# Fitting an antibody to a MerR family regulator

A lone tryptophan sits among the tyrosines, glutamates and arginines of this site, on a MerR family transcriptional regulator from an unclassified Treponema. The binder is an antibody Fv. All structures and outcomes here are computed, and none has been tested by experiment.

Target sequence, possibly a single domain: MASYSIGDVEKILQVKAHVLRYWEREIPLIQPRKDINGRRIYSSRDVRILLRLKHLLYQKRYTIEGAREELLRELSGPTQDLLAQVDEIRSELLQIFMMVHKWTKDDDEPLSPTDSTTEP

Starting antibody: VH: EVQLVESGGGLVQPGGSLRLSCAASGFTSDFGELHWVRQAPGKGLEWVAYINMIEDLTSYADSVKGRFTISADTSKNTAYLQMNSLRAEDTAVYYCARTIKYYDGYYPPRRSYALVYWGQGTLVTVSS VL: DIQMTQSPSSLSASVGDRVTITCRASQSIDNHLAWYQQKPGKAPKLLIYSASTLQSGVPSRFSGSRSGTDFTLTISSLQPEDFATYYCQQMKSRRVTFGQGTKVEIK

Here is the predicted structure of the unmutated complex.
Amino acid sequence: MASYSIGDVEKILQVKAHVLRYWEREIPLIQPRKDINGRRIYSSRDVRILLRLKHLLYQKRYTIEGAREELLRELSGPTQDLLAQVDEIRSELLQIFMMVHKWTKDDDEPLSPTDSTTEP
Amino acid sequence: EVQLVESGGGLVQPGGSLRLSCAASGFTSDFGELHWVRQAPGKGLEWVAYINMIEDLTSYADSVKGRFTISADTSKNTAYLQMNSLRAEDTAVYYCARTIKYYDGYYPPRRSYALVYWGQGTLVTVSS
Amino acid sequence: DIQMTQSPSSLSASVGDRVTITCRASQSIDNHLAWYQQKPGKAPKLLIYSASTLQSGVPSRFSGSRSGTDFTLTISSLQPEDFATYYCQQMKSRRVTFGQGTKVEIK
Repeated sequence: MASYSIGDVEKILQVKAHVLRYWEREIPLIQPRKDINGRRIYSSRDVRILLRLKHLLYQKRYTIEGAREELLRELSGPTQDLLAQVDEIRSELLQIFMMVHKWTKDDDEPLSPTDSTTEP
Repeated sequence: EVQLVESGGGLVQPGGSLRLSCAASGFTSDFGELHWVRQAPGKGLEWVAYINMIEDLTSYADSVKGRFTISADTSKNTAYLQMNSLRAEDTAVYYCARTIKYYDGYYPPRRSYALVYWGQGTLVTVSS
Repeated sequence: DIQMTQSPSSLSASVGDRVTITCRASQSIDNHLAWYQQKPGKAPKLLIYSASTLQSGVPSRFSGSRSGTDFTLTISSLQPEDFATYYCQQMKSRRVTFGQGTKVEIK
């Protein structure tokens, strides 16, 4: 399945919905569609951009503006074809990850040991 | 009018604790990023800590990590710096400082990459 | 952490002189560098952000430039009110670092 609800994205990213909405306001690359009821619909590409953003903010400790600039560079750089291939692989891994989580019959359990984090 | 006001400084003995406050007013809606920066007498600026009030995401200088805790109360538009196990080298003027968003004709508003608003500073003296 | 090496630590100059202050980052920070002016007993004041963009209200005699990881603040014609301490600062990372400062004194 190529679409995700905000609840699905919260589980995948281990990031609260209000933080995701904040990131969308700050990062123009993240513009999910909305369904007829106004609910956000995230594509596999949207989720992959959000995962990369989380990494830049939490692991690389960039400021949000620094992360925005890095994302723009990565998506417009000379490795665009390579990024498309990586996007496909990451999308396949995400689908497998969601399948494994569903098979454990624990839809509410986080898939990562990391929740919303502060720098330790 | 945009304003940051620090409070809570004072004289404390080594090993003691203080809690600094930074009250923000005149900011329209965005809980931007807030920093604490200190300056020992006659010395340069030293960054201390950071919080993004929306994400509750924090970062600390190595010199204070494990001893200082930054937090915020968004309902009061106030950030805090809890300082424990204070040492003589923590003696400094402590400033809170904040980035801003610009609307430069493009959406979304951009951040300044810099600390635009600064409070007046509050003095913390750690001596026996 | 990203180290900011600022030089010189101090300098003496006359009104009208051209003054340059340099700052070197220990790794790439793109253009995420700011310059501040601080007078005794006052909070720092932002002069330049994004390496070369002049903050509103700052006189045009101030300018910033970048070459790789080397950054320069230039005051084209020093004025009496420019005697202060200047700091560079990187904000690529939220683990912010400042240069050591450059005190500019009247000669």

Numbering is sequential along each chain. Antibody residues are marked heavy or light, and each step modifies the running best.

## 1. Light D30I

What happens when light D30 in CDR-L1 becomes isoleucine? Predicted binding is much weaker. The aspartate pairs with target R73 but also lies near the like charges of target E69 and E70. The variant cannot be placed reliably, so contacts cannot explain the loss.

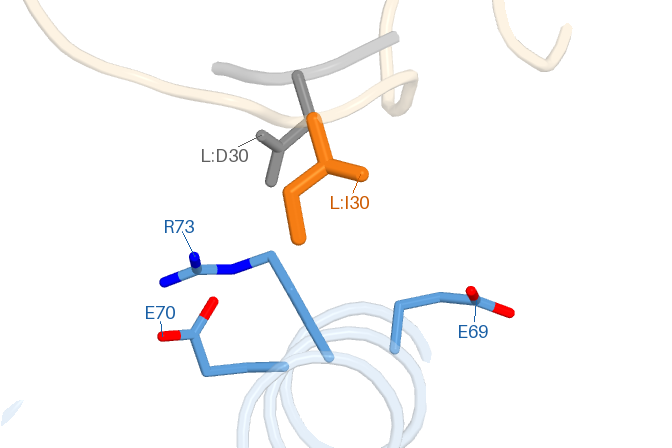
Light D30I near target E69, E70 and R73, with the old side chain gray, the new one orange and target residues blue. The close-ups each come from a single predicted structure, whose polar contacts are dashed; the description keeps to bonds found in a majority of the models.

## 2. Heavy E55M

How does methionine compare with heavy E55 in CDR-H2? It comes out ahead in the prediction and becomes the running best. The glutamate rests against target V19 and Y22 and hydrogen-bonds to W23. Methionine lies against target Y22, W23, L57 and Y58. A flexible, nonpolar chain probably suits this hydrophobic patch better than a charge.

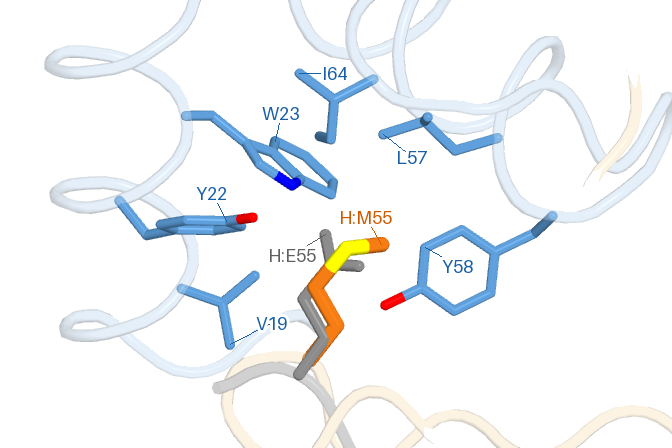
Heavy E55M with target V19, Y22, W23, L57, Y58 and I64.

## 3. Heavy S112N

Does asparagine at heavy S112 in CDR-H3 matter? Predicted binding is essentially unchanged, and the serine stays. Neither residue keeps a consistent contact with the target, although the antibody shifts.

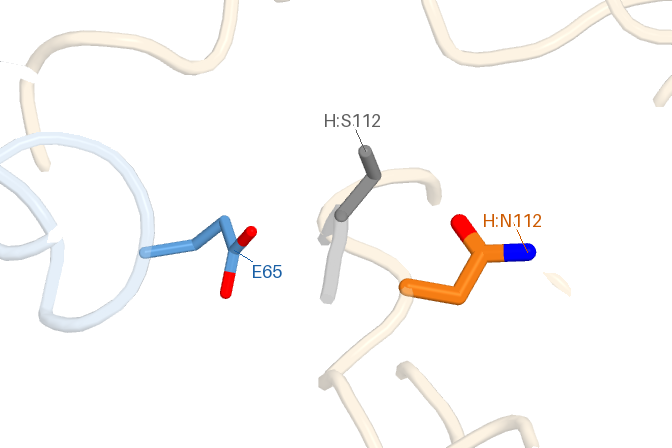
Heavy S112N beside target E65.

## 4. Light N31Y and K92L

What do light N31Y in CDR-L1 and K92L in CDR-L3 do together? They give a predicted loss. The tyrosine gives up a faint contact with target E69. The leucine keeps the lysine's hold on target Y62 and T63, adds G66 and removes a positive charge near R73. However, heavy R110 and light H32 lose their bonds to target E69, which may outweigh this.

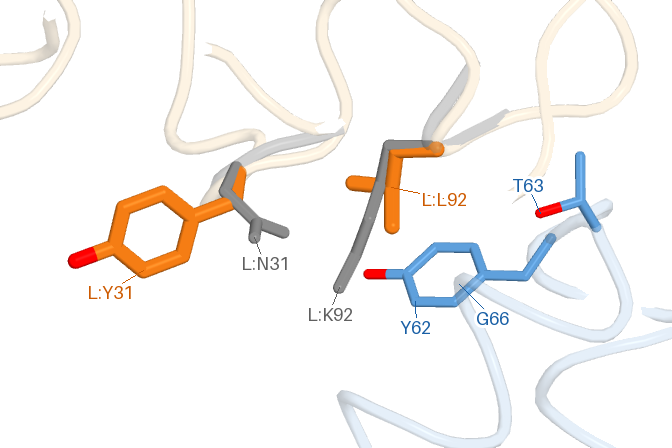
Light K92L and N31Y with target Y62, T63 and G66, the old binder overlaid on the new pose.

## 5. Heavy N52D and I54L, light R94W

How do heavy N52D and I54L in CDR-H2 fare with light R94W in CDR-L3? The combination is computed to be very unfavorable. Beforehand, both heavy residues touch target Y22, N52 only faintly, and light R94 bonds to the target backbone at L57, R61 and Y62. No dependable pose emerges afterward, and no single replacement can be blamed.

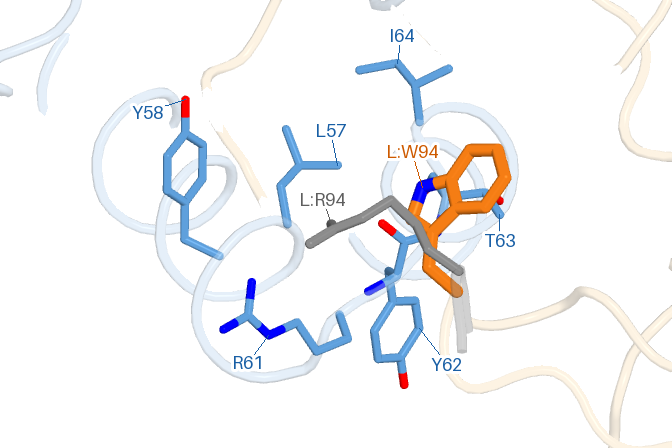
Light R94W with target L57, Y58, R61, Y62, T63 and I64.

## 6. Light D30G

What if light D30 becomes glycine? The prediction is about level, so the running best stands. Attraction to target R73 and repulsion from E69 and E70 vanish together and may cancel. Losing the aspartate therefore seems an insufficient explanation for step 1.

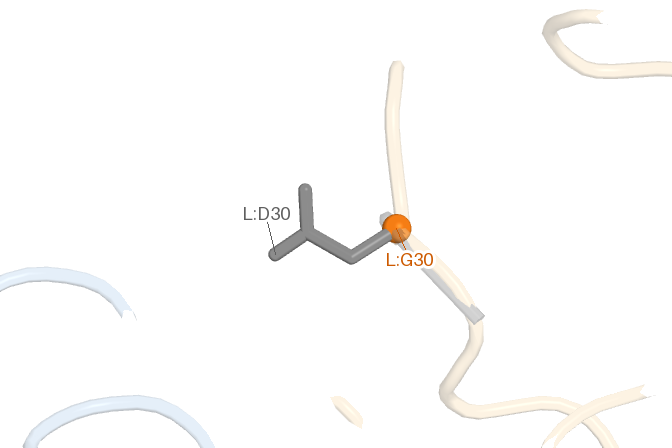
Light D30G, the old binder overlaid on the new pose, with no target residue close enough to draw.

## 7. Light D30I, S93I and R95P

What follows when light D30I joins light S93I and R95P in CDR-L3? Predicted binding is stronger, and all three enter the running best. Light I93 trades the serine's hydrogen bond to the target R61 backbone for nonpolar contact with R61 and Y62. The proline removes a positive charge beside target R61, which now pairs with light D1. Light I30 only grazes target E70 and R73.

Better packing and less repulsion plausibly help, but the credit belongs to the group, which includes a replacement that fared badly alone in step 1.

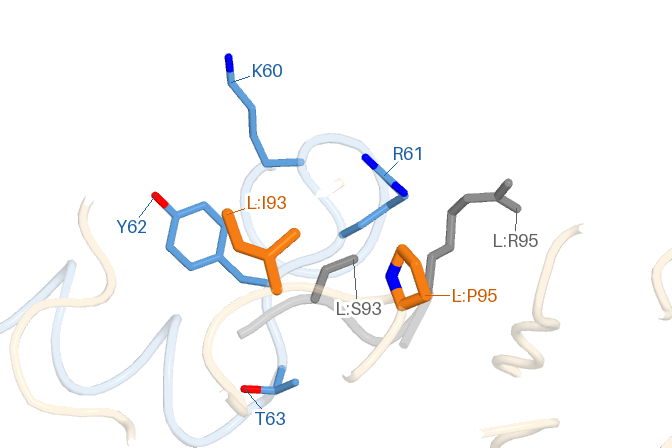
Light S93I and R95P with target K60, R61, Y62 and T63.

## 8. Light R94A

What does alanine do at light R94? It is predicted to weaken binding. The main-chain bond to target R61 survives, but the arginine's hydrogen bonds to the backbone of target L57 and Y62 disappear, as does light D1's salt bridge. A methyl group cannot supply those bonds, which likely explains the loss.

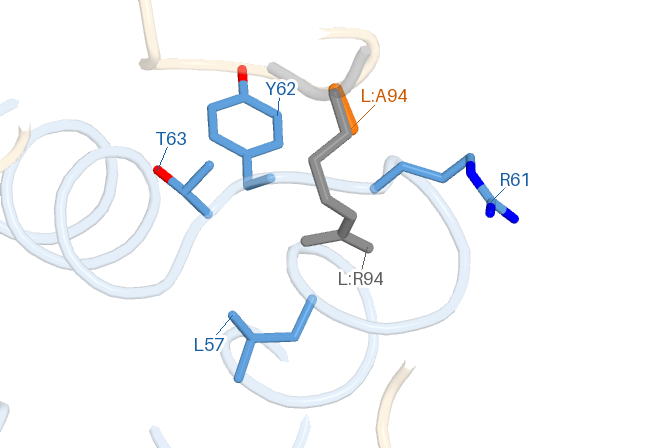
Light R94A with target L57, R61, Y62 and T63.

## 9. Light N31Y

How does light N31Y behave alone? It makes no clear predicted difference and is not kept. Neither side chain engages the target consistently. This points toward light K92L in step 4, although the background has since changed.

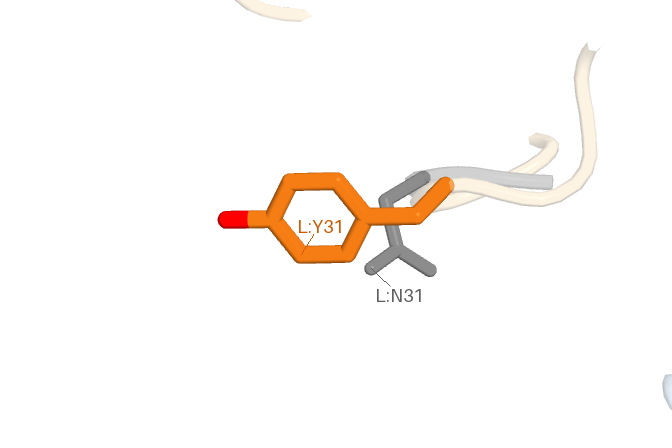
Light N31Y, with no target residue close enough to draw.

## 10. Light R94I

Can isoleucine stand in for light R94? It comes out behind in the prediction. It contacts target R61 and T63, yet like alanine cannot donate side-chain hydrogen bonds to the backbone of L57 and Y62. Nonpolar contact apparently does not compensate.

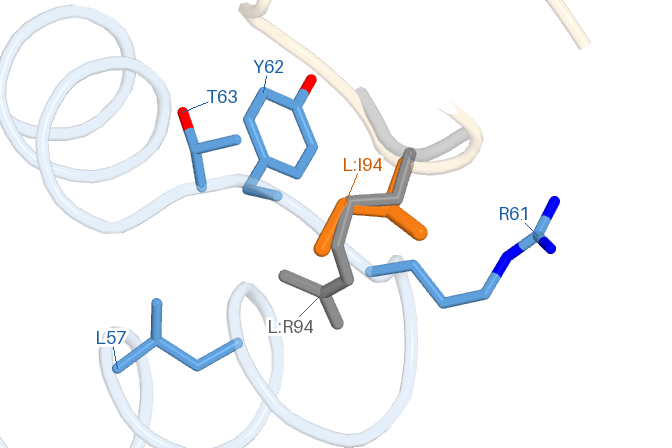
Light R94I with target L57, R61, Y62 and T63.

## 11. Heavy M55N and P108W

What comes of heavy M55N with P108W in CDR-H3? The result is a large predicted loss. The tryptophan keeps the proline's contact with target P28 and adds L29. The short, polar asparagine touches only target V19, abandoning the methionine's patch of Y22, W23, L57, Y58 and I64. That retreat is the likelier cause, though it is not isolated here.

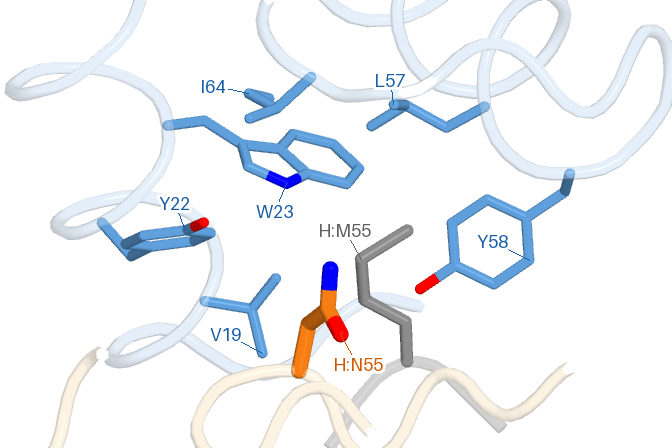
Heavy M55N with target V19, Y22, W23, L57, Y58 and I64.

## 12. Light R94V

How does valine fare at light R94? Predicted binding is far weaker. The bonds to target L57 and Y62 go again, and heavy M55 loses its backbone hydrogen bond to target Y58. The contacts do not fully explain why valine falls further than alanine or isoleucine.

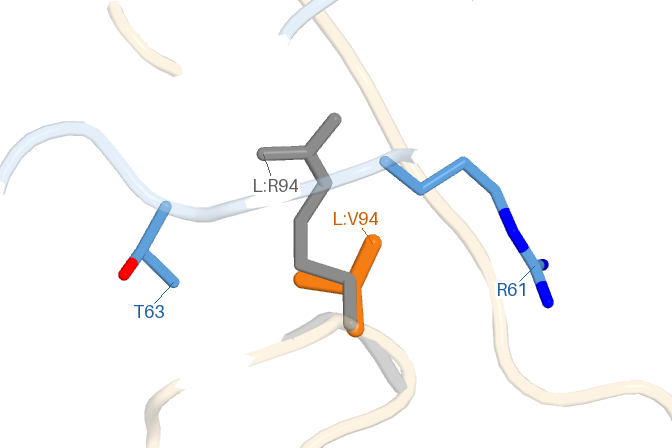
Light R94V with target R61 and T63, the old binder overlaid on the new pose.

## 13. Heavy N52V and K101H

What is the effect of heavy N52V with K101H in CDR-H3? The pair is computed to be unfavorable. Valine still touches target Y22 but cannot hydrogen-bond to it as the asparagine does. The histidine, like the lysine, only brushes target E26. New hydrogen bonds form elsewhere, but heavy M55 loses its contact with target L57 and its bond to Y58.

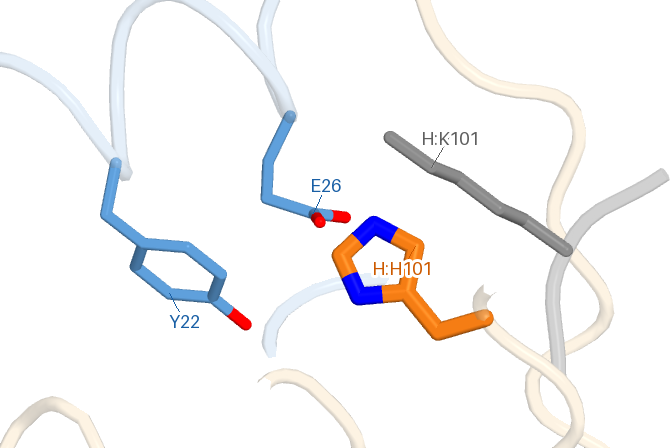
Heavy K101H with target Y22 and E26, the old binder overlaid on the new pose.

## 14. Heavy N52V and light S50H

And heavy N52V with light S50H in CDR-L2? This is predicted to weaken binding too. Light position 50 has no lasting target contact either way. The hydrogen bond to target Y22 goes and heavy M55 loosens as before, making the shared valine the probable cause in both steps.

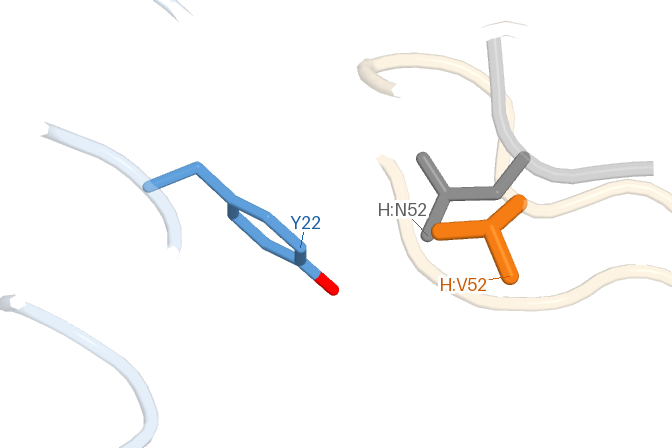
Heavy N52V with target Y22, the old binder overlaid on the new pose.

## 15. Heavy P109W and light M91L

What do heavy P109W in CDR-H3 and light M91L in CDR-L3 bring? They yield a predicted gain and join the running best. The tryptophan reaches target P28, which the proline does not hold, and aromatic rings often stack well against proline. The leucine preserves the methionine's backbone bond to target T63. The new contact may account for the gain, but neither replacement is tried alone.

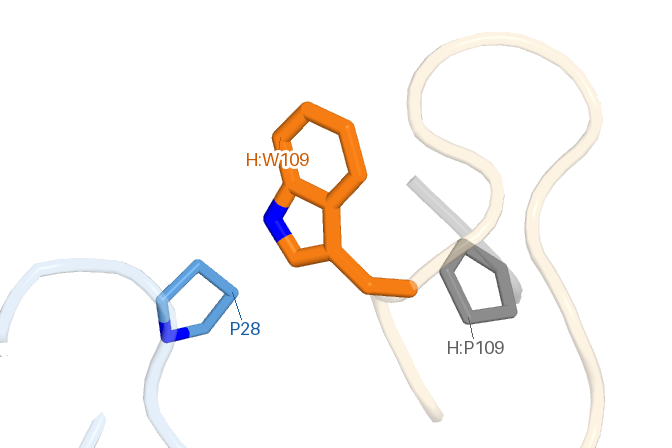
Heavy P109W with target P28.

## 16. Heavy S112T and light R94A

How does heavy S112T combine with light R94A? The pair comes out far behind in the prediction. Heavy S112 now hydrogen-bonds to target E65, which threonine merely skims. The alanine again forfeits the bonds to target L57 and Y62. The drop exceeds that of step 8, so the threonine may add to it, though the backgrounds differ.

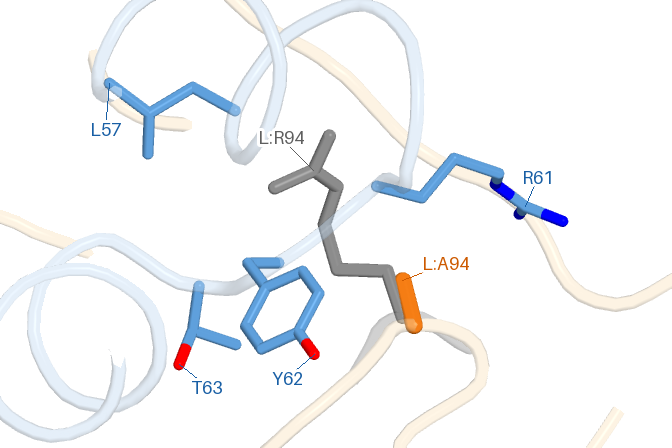
Light R94A with target L57, R61, Y62 and T63.

## 17. Heavy S29Y and S112T, light I93G

What results from heavy S29Y in CDR-H1, heavy S112T and light I93G? Predicted binding is much weaker. The tyrosine loses a marginal contact with target P120, the threonine loses the bond to E65, and the glycine lacks a side chain to lay against R61 and Y62. Their separate shares are unknown.

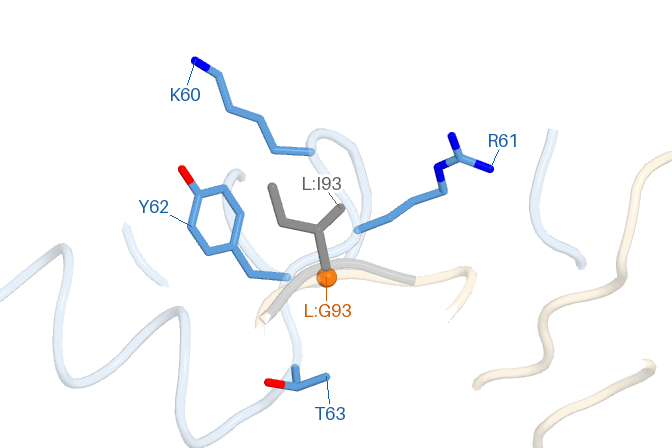
Light I93G with target K60, R61, Y62 and T63.

## What this target wants

The overall best is the design from step 15, carrying heavy E55M and P109W with light D30I, M91L, S93I and R95P. Its interface is modelled with confidence, and its predicted binding is far stronger than at the start.

Final antibody: VH: EVQLVESGGGLVQPGGSLRLSCAASGFTSDFGELHWVRQAPGKGLEWVAYINMIMDLTSYADSVKGRFTISADTSKNTAYLQMNSLRAEDTAVYYCARTIKYYDGYYPWRRSYALVYWGQGTLVTVSS VL: DIQMTQSPSSLSASVGDRVTITCRASQSIINHLAWYQQKPGKAPKLLIYSASTLQSGVPSRFSGSRSGTDFTLTISSLQPEDFATYYCQQLKIRPVTFGQGTKVEIK

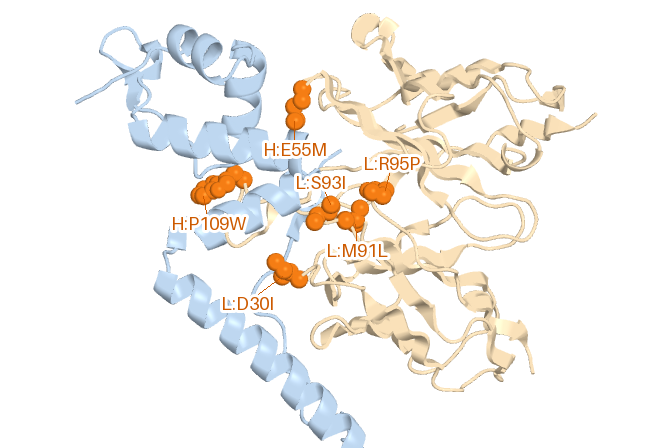
The final complex, target pale blue and antibody pale orange, with side chains that differ from the start as orange spheres.

The predictions most clearly favor a long, nonpolar side chain at heavy 55, against target Y22, W23, L57 and Y58, and arginine at light 94, bonding to the target backbone at L57 and Y62. Evidence from combined replacements also favors asparagine at heavy 52 for target Y22, serine at heavy 112 for E65, an aromatic ring at heavy 109 for P28, and nonpolar bulk at light 93 with no positive charge at light 95, both beside R61.

In the final model, heavy K101 and R111 pair with target E26 and heavy R110 with E69, while the backbone of light 91 and 92 holds target T63. The predictions argue against charged or short polar residues at heavy 55, nonpolar replacements at light 94, and trading the hydrogen bonds of heavy 52 or 112 for branched side chains.